# Varying a helical minibinder against an Aha1-like domain

The starting design is a 79-residue minibinder that rests its third helix against a protein from Bacilli, the Activator of Hsp90 ATPase homologue 1/2-like C-terminal domain-containing protein.

Target sequence: METAADQKVIRKEVVVNAPLDFAWFAWTLGERVAIWFAPETVIDPKVGGAYELYFIPGNKNGMNTSGCKITKLEEKKELYFTWKGPDPFADVMNQENNLTEVRVHFEELGPEQTKVIVNHIGFQEDEAWAEAFEWHTNAWADVLGSLKTALETGKGDLCCQPD

Starting binder: RLVTDADLDEGRRLLRRIKRIADEEGDESARSLYRRLRRALEDVLGASPAARRRASQRFLIRLSFVASFVDGYDEAARQ

Structure prediction before any mutation:
């Protein structure tokens, strides 16, 4: 049975001055993700593969997305993965049957320019979820800024090492 | 929820601890966490009544990140 609850969607986008391939690898290769998103990662780029981000080096007891999985992967077009929030939001966000989902879309604007679009879905309408939504809305702005800086500052490893 | 005096005291304690780690170990993650928590503390202390709930939320989240880092650091030191 499917009954849609009212759900808010966080939509953020950034245009990066980088080729589509580099933007794609920035999201799908764990060593690349570790430059701009979270310092430790476990990522297996296939449907059902892990998409785990560990935000606190040296402490895996919380503040991470352990157990999150890729739910859709269309090479250089779409990457969807489940999400867990930071510990203060764990009661609403980190229930295994009620995880939110991050949906990333890539649009090639030119040979050296890519649009990256994030839709983060699954937030409920009640007050506890509203606080999580507000925090993640602001966090995504910072996260996509980090992505843009990493791809555009020419730290040679990110721009020149697709693997 | 709104921050309490106990929350603020914990923030000041954790700021001292993580600043020491950042300075003595040269740890860039610790430095970043320090700066973010310090800013959140300043913001909540200076918040108008209308802004206090939002500033409290931001402070409490940053407090959780720093606490998690310090807990992991302290656990490693015991081993």
């Amino acid at each position: 049975m499917e009954t849609a609850a009212d759900q808010k969607v966080i939509r953020k986008e950034v245009v990066v001055n980088a080729p589509l391939d580099f933007a794609w690898f920035a999201w799908t290769l764990g060593e690349r993700v570790a430059i701009w998103f979270a310092p430790e990662t476990v990522i297996d780029p296939k449907v059902g593969g892990a998409y785990e981000l560990y935000f606190i080096p040296g402490n895996k007891n919380g503040m991470n997305t352990s157990g999150c999985k890729i739910t859709k992967l269309e090479e250089k077009k779409e990457l969807y993965f489940t999400w867990k929030g930071p510990d203060p939001f764990a009661d609403v966000m980190n229930q295994e049957n009620n995880l939110t989902e991050v949906r990333v879309h890539f649009e090639e604007l030119g040979p050296e320019q890519t649009k990256v679009i994030v839709n983060h879905i699954g937030f409920q309408e009640d007050e506890a979820w509203a606080e999580a939504f507000e925090w993640h809305t602001n966090a995504w702005a910072d996260v996509l800024g980090s992505l843009k800086t990493a791809l555009e500052t020419g730290k040679g490893d990110l721009c020149c090492q697709p693997d | 929820r709104l921050v309490t005096d106990a929350d603020l005291d914990e923030g000041r304690r954790l700021l001292r601890r993580i600043k020491r780690i950042a300075d003595e170990e040269g740890d860039e993650s610790a430095r970043s966490l320090y700066r973010r928590l310090r800013r959140a503390l300043e913001d909540v202390l200076g918040a108008s009544p209308a802004a206090r709930r939002r500033a409290s939320q931001r402070f409490l989240i940053r407090l959780s990140f720093v606490a998690s880092f310090v807990d992991g650091y302290d656990e490693a030191a015991r081993q």

All structures here are modelled, and every effect on binding is calculated rather than measured.

At one end of the interface, the binder's Arg53 and Arg54 form salt bridges with the target's Glu131 and Glu134, while its Gln57 hydrogen-bonds to the Glu131 backbone. In the middle, binder Ile61 lies against target Pro88, Phe89 and Trp135, and binder Ser64 against Pro88. Farther along, the binder's Phe65, Ser68 and Phe69 gather around target Ile56, and Ser68 also hydrogen-bonds to target Asn59.

Each variant is built on and compared with the baseline, the best design so far. All mutations are in the binder.

## 1. Phe65Met + Gly72Met

Predicted binding is much weaker. Phe65 covers the target's Ile56, Met63 and Pro86, whereas Gly72 only grazes its Gly58 and Asn59. With both methionines, the binder cannot be placed reliably. Losing a rigid ring or adding bulk beside the target loop could each be responsible.

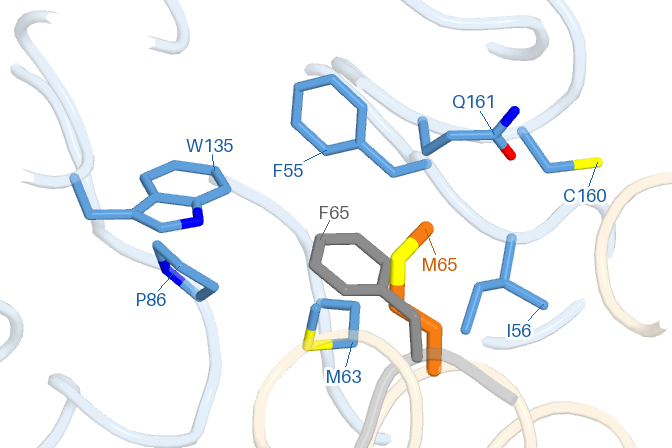
Phe65Met near target Ile56, Met63 and Pro86, with the old side chain gray, the new one orange and target residues blue. In every panel, a dashed line is a polar contact in that particular model; the text counts only contacts that most of the models share.

## 2. Phe69Tyr

This variant ranks worse. Tyrosine meets the target's Ile56 as phenylalanine does, and binder Arg36 gains a hydrogen bond to the backbone of target Gln161. These contacts do not explain the decline. The starting design remains the baseline.

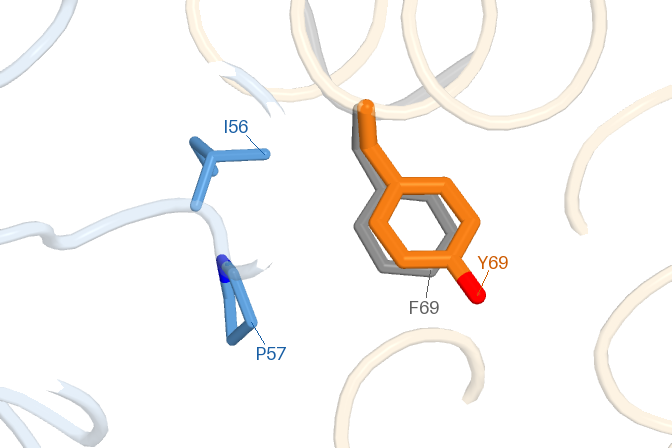
Phe69Tyr beside target Ile56 and Pro57.

## 3. Ile61Val

Predicted binding is much stronger, and Val61 enters the baseline. Although one carbon smaller, valine keeps the target's Pro88, Phe89 and Trp135 as neighbours and adds Pro86, which binder Phe65 gives up. Binder Leu33 now reaches target Ile56, and Gln57 gains a hydrogen bond to the Glu131 side chain. Binder Arg54 trades its salt bridge with Glu134 for a hydrogen bond to Asn138. The smaller hydrophobic group may let the whole helix settle more comfortably.

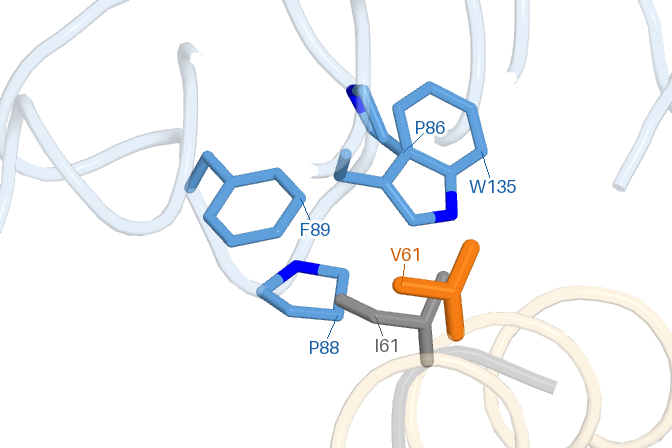
Ile61Val among target Pro86, Pro88, Phe89 and Trp135.

## 4. Leu60Val

The design ranks far worse. Leu60, in the third helix, only brushes the target's Pro88, yet with valine the binder adopts another pose, in which this position has no lasting contact. So slight a contact hardly explains the loss. Leucine may instead support the binder's own structure, as it favors helices more than valine does.

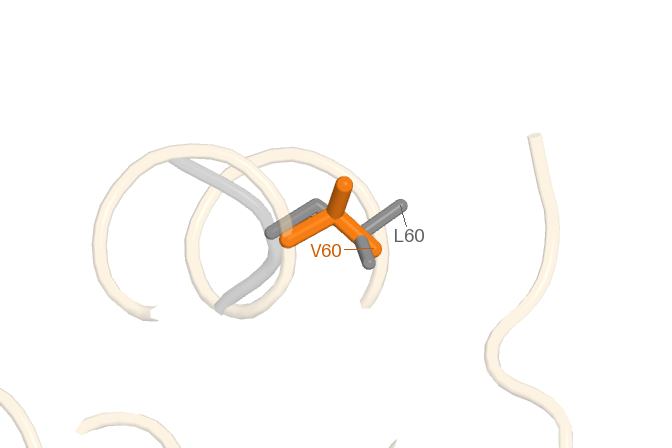
Leu60Val, with the old binder laid onto the new pose and no target residue near enough to draw.

## 5. Arg62Tyr

Predicted binding becomes far weaker. Arg62 reaches from the third helix to the target's C-terminal tail, hydrogen-bonding to the backbone of Gln161 and Pro162 and forming a salt bridge with Asp163. Tyr62 appears in a different pose, against target Pro19 and Phe22 and hydrogen-bonded to Glu112. A stiff ring may fit poorly beside the tail.

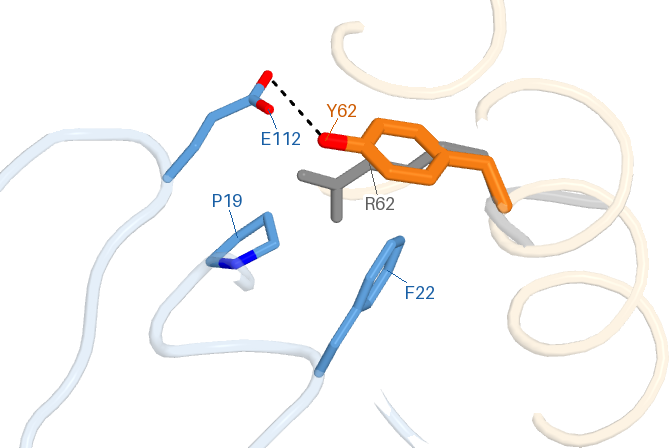
Arg62Tyr near target Pro19, Phe22 and Glu112, with the old binder laid onto the new pose.

## 6. Phe69Ile

This mutation ranks far worse. Phe69 leans on the target's Ile56, but with isoleucine the modelled placement is uncertain. Both side chains are hydrophobic, which suggests that a flat ring suits this spot better than a branched chain.

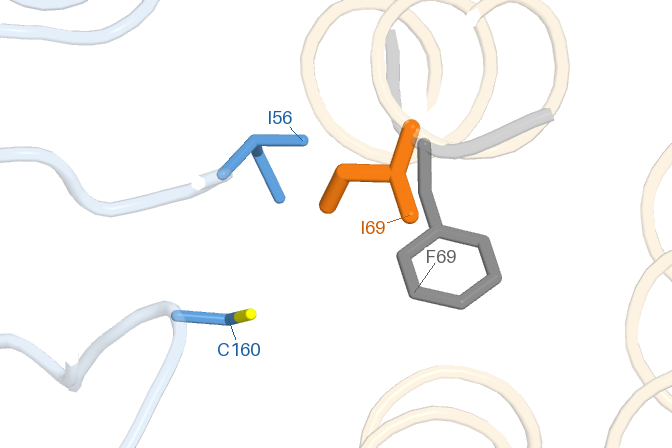
Phe69Ile near target Ile56 and Cys160, with the variant laid onto the earlier design's pose.

## 7. Leu33Ala + Arg62His

Together these make predicted binding much weaker. In the baseline, Leu33 in the second helix touches target Ile56, and Arg62 holds the target's tail. The variant has no dependable pose. Alanine removes hydrophobic surface and histidine puts a ring at position 62, but their effects cannot be separated.

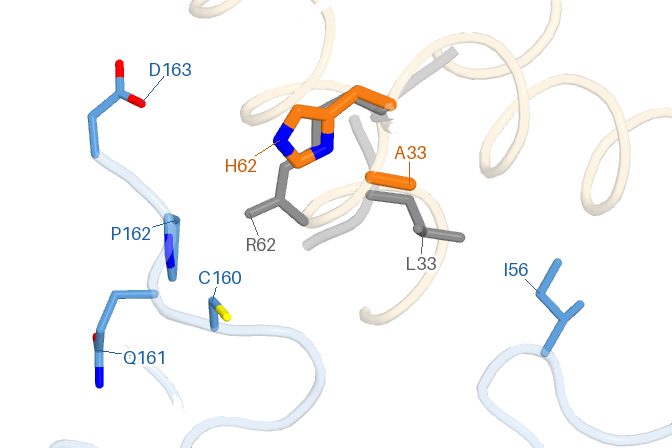
Leu33Ala + Arg62His, with target Ile56 and the tail from Cys160 to Asp163.

## 8. Phe69His

Histidine ranks worse, though the drop is smaller than with isoleucine. It preserves the contact with target Ile56, consistent with a preference for a ring. Being smaller and more polar than phenylalanine, it probably makes a poorer partner for that hydrophobic residue.

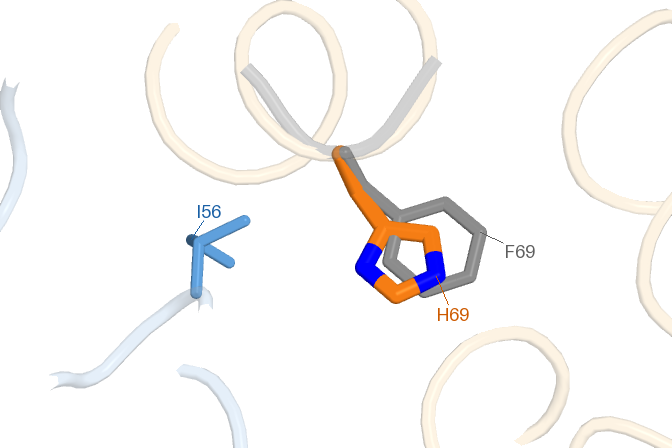
Phe69His beside target Ile56.

## 9. Arg36Glu

Predicted binding is far weaker. From the second helix, Arg36 forms a salt bridge with target Asp157 and a hydrogen bond to the Gln161 backbone. The variant sits differently, with Glu36 against target Phe22 and close to the like charge of Glu112. Reversing the charge probably turns attraction to the acidic tail into repulsion.

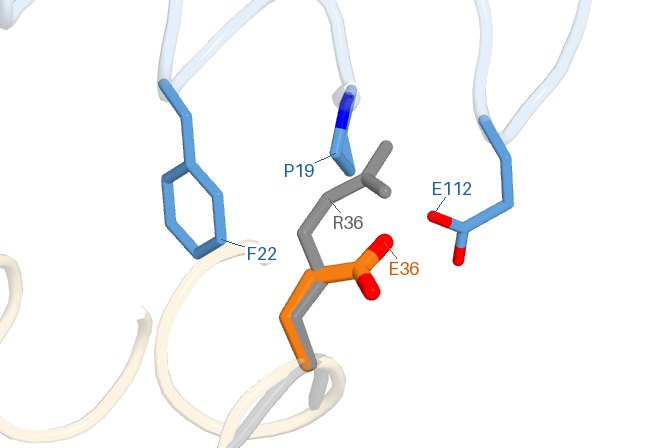
Arg36Glu near target Pro19, Phe22 and Glu112, with the old binder laid onto the new pose.

## 10. Phe69Tyr + Asp71Glu

The pair ranks better, and both mutations join Val61 in the baseline. Tyr69 keeps the contact with target Ile56. Asp71 scarcely reaches target Asn59, while the longer Glu71 hydrogen-bonds to it. Binder Arg62 and Phe65 meanwhile lose their contacts with target Gln161.

The new hydrogen bond is a plausible source of the gain. However, Asp71Glu is never tested alone, and Phe69Tyr ranks worse only in a design that lacks Val61, so neither can take sole credit.

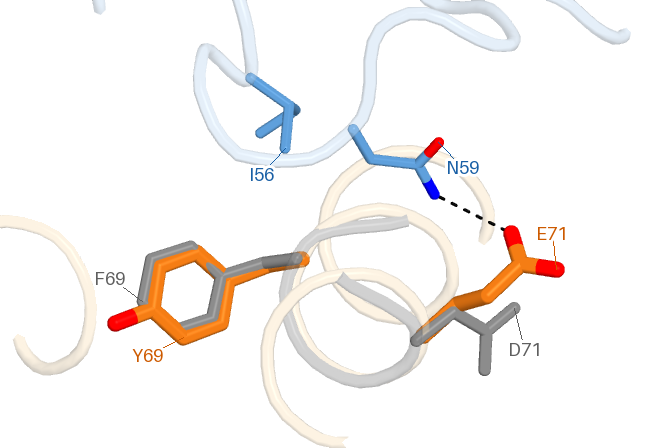
Phe69Tyr + Asp71Glu beside target Ile56 and Asn59.

## 11. Arg62Tyr

On the updated baseline, predicted binding is again much weaker. Here Arg62 lies against target Asp163 and hydrogen-bonds to its backbone. Tyrosine finds no stable partner, and the binder shifts. The repeated result strengthens the inference that a bulky ring is unwelcome here.

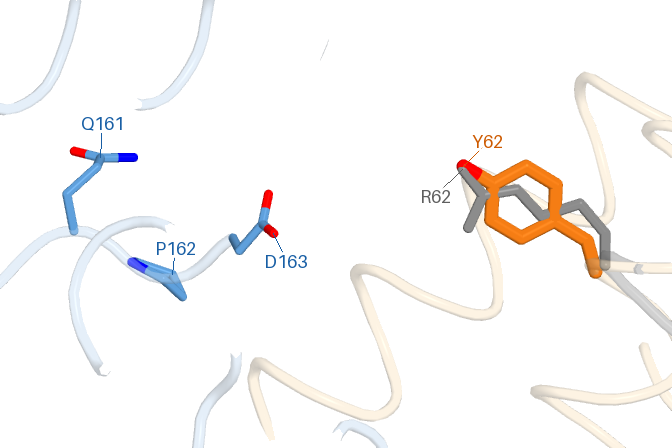
Arg62Tyr near target Gln161, Pro162 and Asp163.

## 12. Ser68Asp

This variant ranks worse. Ser68 touches target Ile56 and hydrogen-bonds to Asn59 through both backbone and side chain. Aspartate keeps the backbone bond and adds contact with target Met63, but loses the side-chain bond and brings a negative charge near target Asp87. These costs seem to outweigh the extra contact.

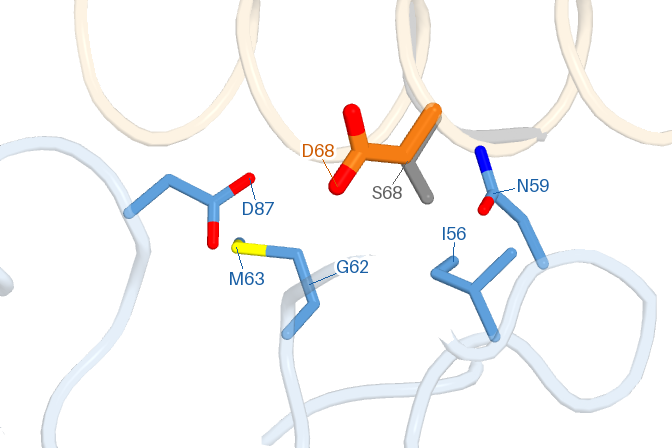
Ser68Asp among target Ile56, Asn59, Gly62, Met63 and Asp87.

## 13. Gln57Leu

Predicted binding is stronger, and Leu57 is carried forward. Gln57 hydrogen-bonds to target Glu131 and to the backbone of Trp135. Leucine gives up those bonds and nestles against target Phe89, Glu131 and Glu134. Binder Arg53 exchanges its salt bridge with Glu131 for one with Glu127, and Leu33 leaves target Ile56. Covering Phe89 and, presumably, the carbon stems of the glutamates appears to be worth more than the polar contacts.

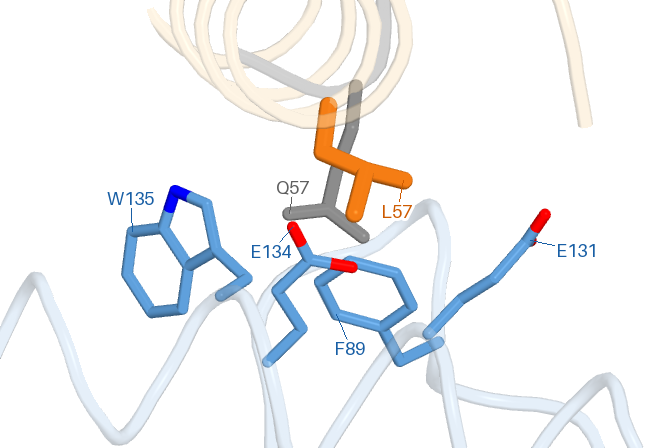
Gln57Leu among target Phe89, Glu131, Glu134 and Trp135.

## 14. Leu57Phe

Phenylalanine ranks far worse. It still meets target Phe89 and Glu131 but loses Glu134. Binder Arg53 gains a salt bridge with Glu131 and loses one with Glu134, while Arg1 and Ser68 lose hydrogen bonds to Glu131 and Asn59, respectively. Changes at both ends of the interface suggest that the ring is too large for the helix to seat as before.

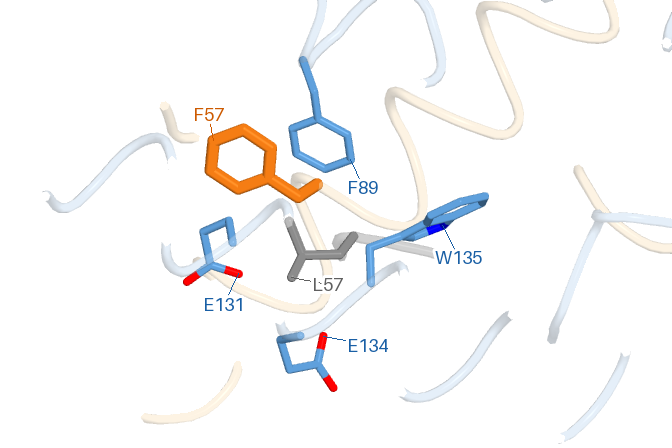
Leu57Phe among target Phe89, Glu131, Glu134 and Trp135.

## 15. Ser32Glu + Arg62Asn

Predicted binding is essentially unchanged, so the baseline stays. Ser32, in the second helix, just skims target Gln161, and Arg62 now hydrogen-bonds to the backbone of target Cys159. Neither replacement keeps a persistent contact. Unless the two effects cancel, arginine's bond is dispensable, and the losses with tyrosine more likely reflect its bulk or shape.

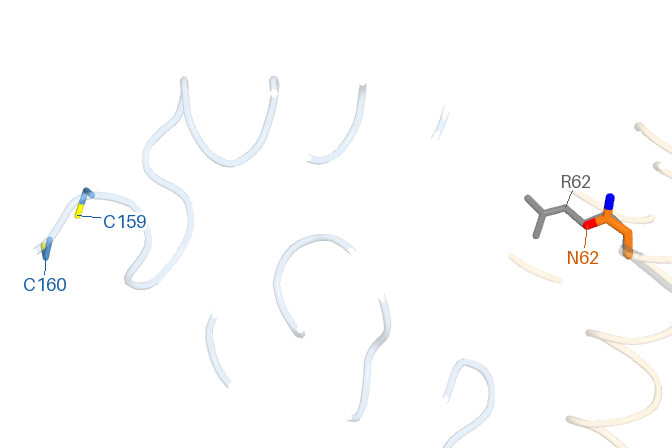
Arg62Asn near target Cys159 and Cys160.

## What the target wants from a binder

The best design carries Gln57Leu + Ile61Val + Phe69Tyr + Asp71Glu. It ranks far better than the start, and its interface is predicted with confidence.

Final binder: RLVTDADLDEGRRLLRRIKRIADEEGDESARSLYRRLRRALEDVLGASPAARRRASLRFLVRLSFVASYVEGYDEAARQ

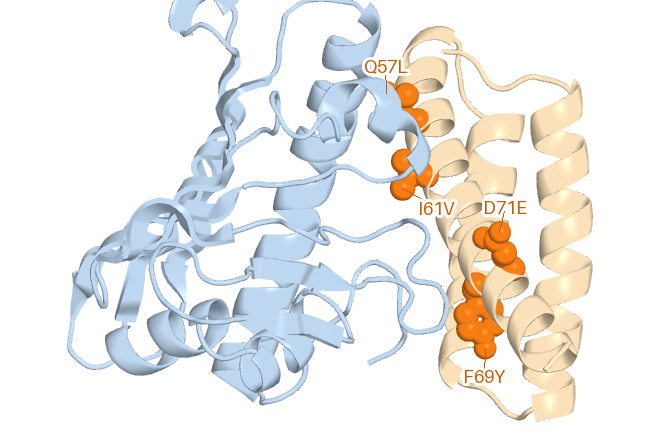
The whole final complex, with the target pale blue, the binder pale orange and the side chains that differ from the start as orange spheres.

The predictions favor a hydrophobic core of modest side chains on the third helix: Val61 against the target's Pro86, Pro88, Phe89 and Trp135, and Leu57 against its Phe89, Glu131 and Glu134. Around target Ile56 they favor phenylalanine or tyrosine at binder position 69. Phe65, never changed alone, covers the target's Phe55, Ile56 and Met63.

Polar contacts frame this core. The binder's small, neutral Ser68 and long Glu71 hydrogen-bond to target Asn59. Its Arg36 pairs with target Asp157, and its untested Arg53 with Glu127 and Glu134.

The predictions argue against bulky rings at binder positions 57 and 62, negative charge at 36 and 68, isoleucine or histidine at 69, and valine in place of Leu60, even though that leucine makes little contact with the target.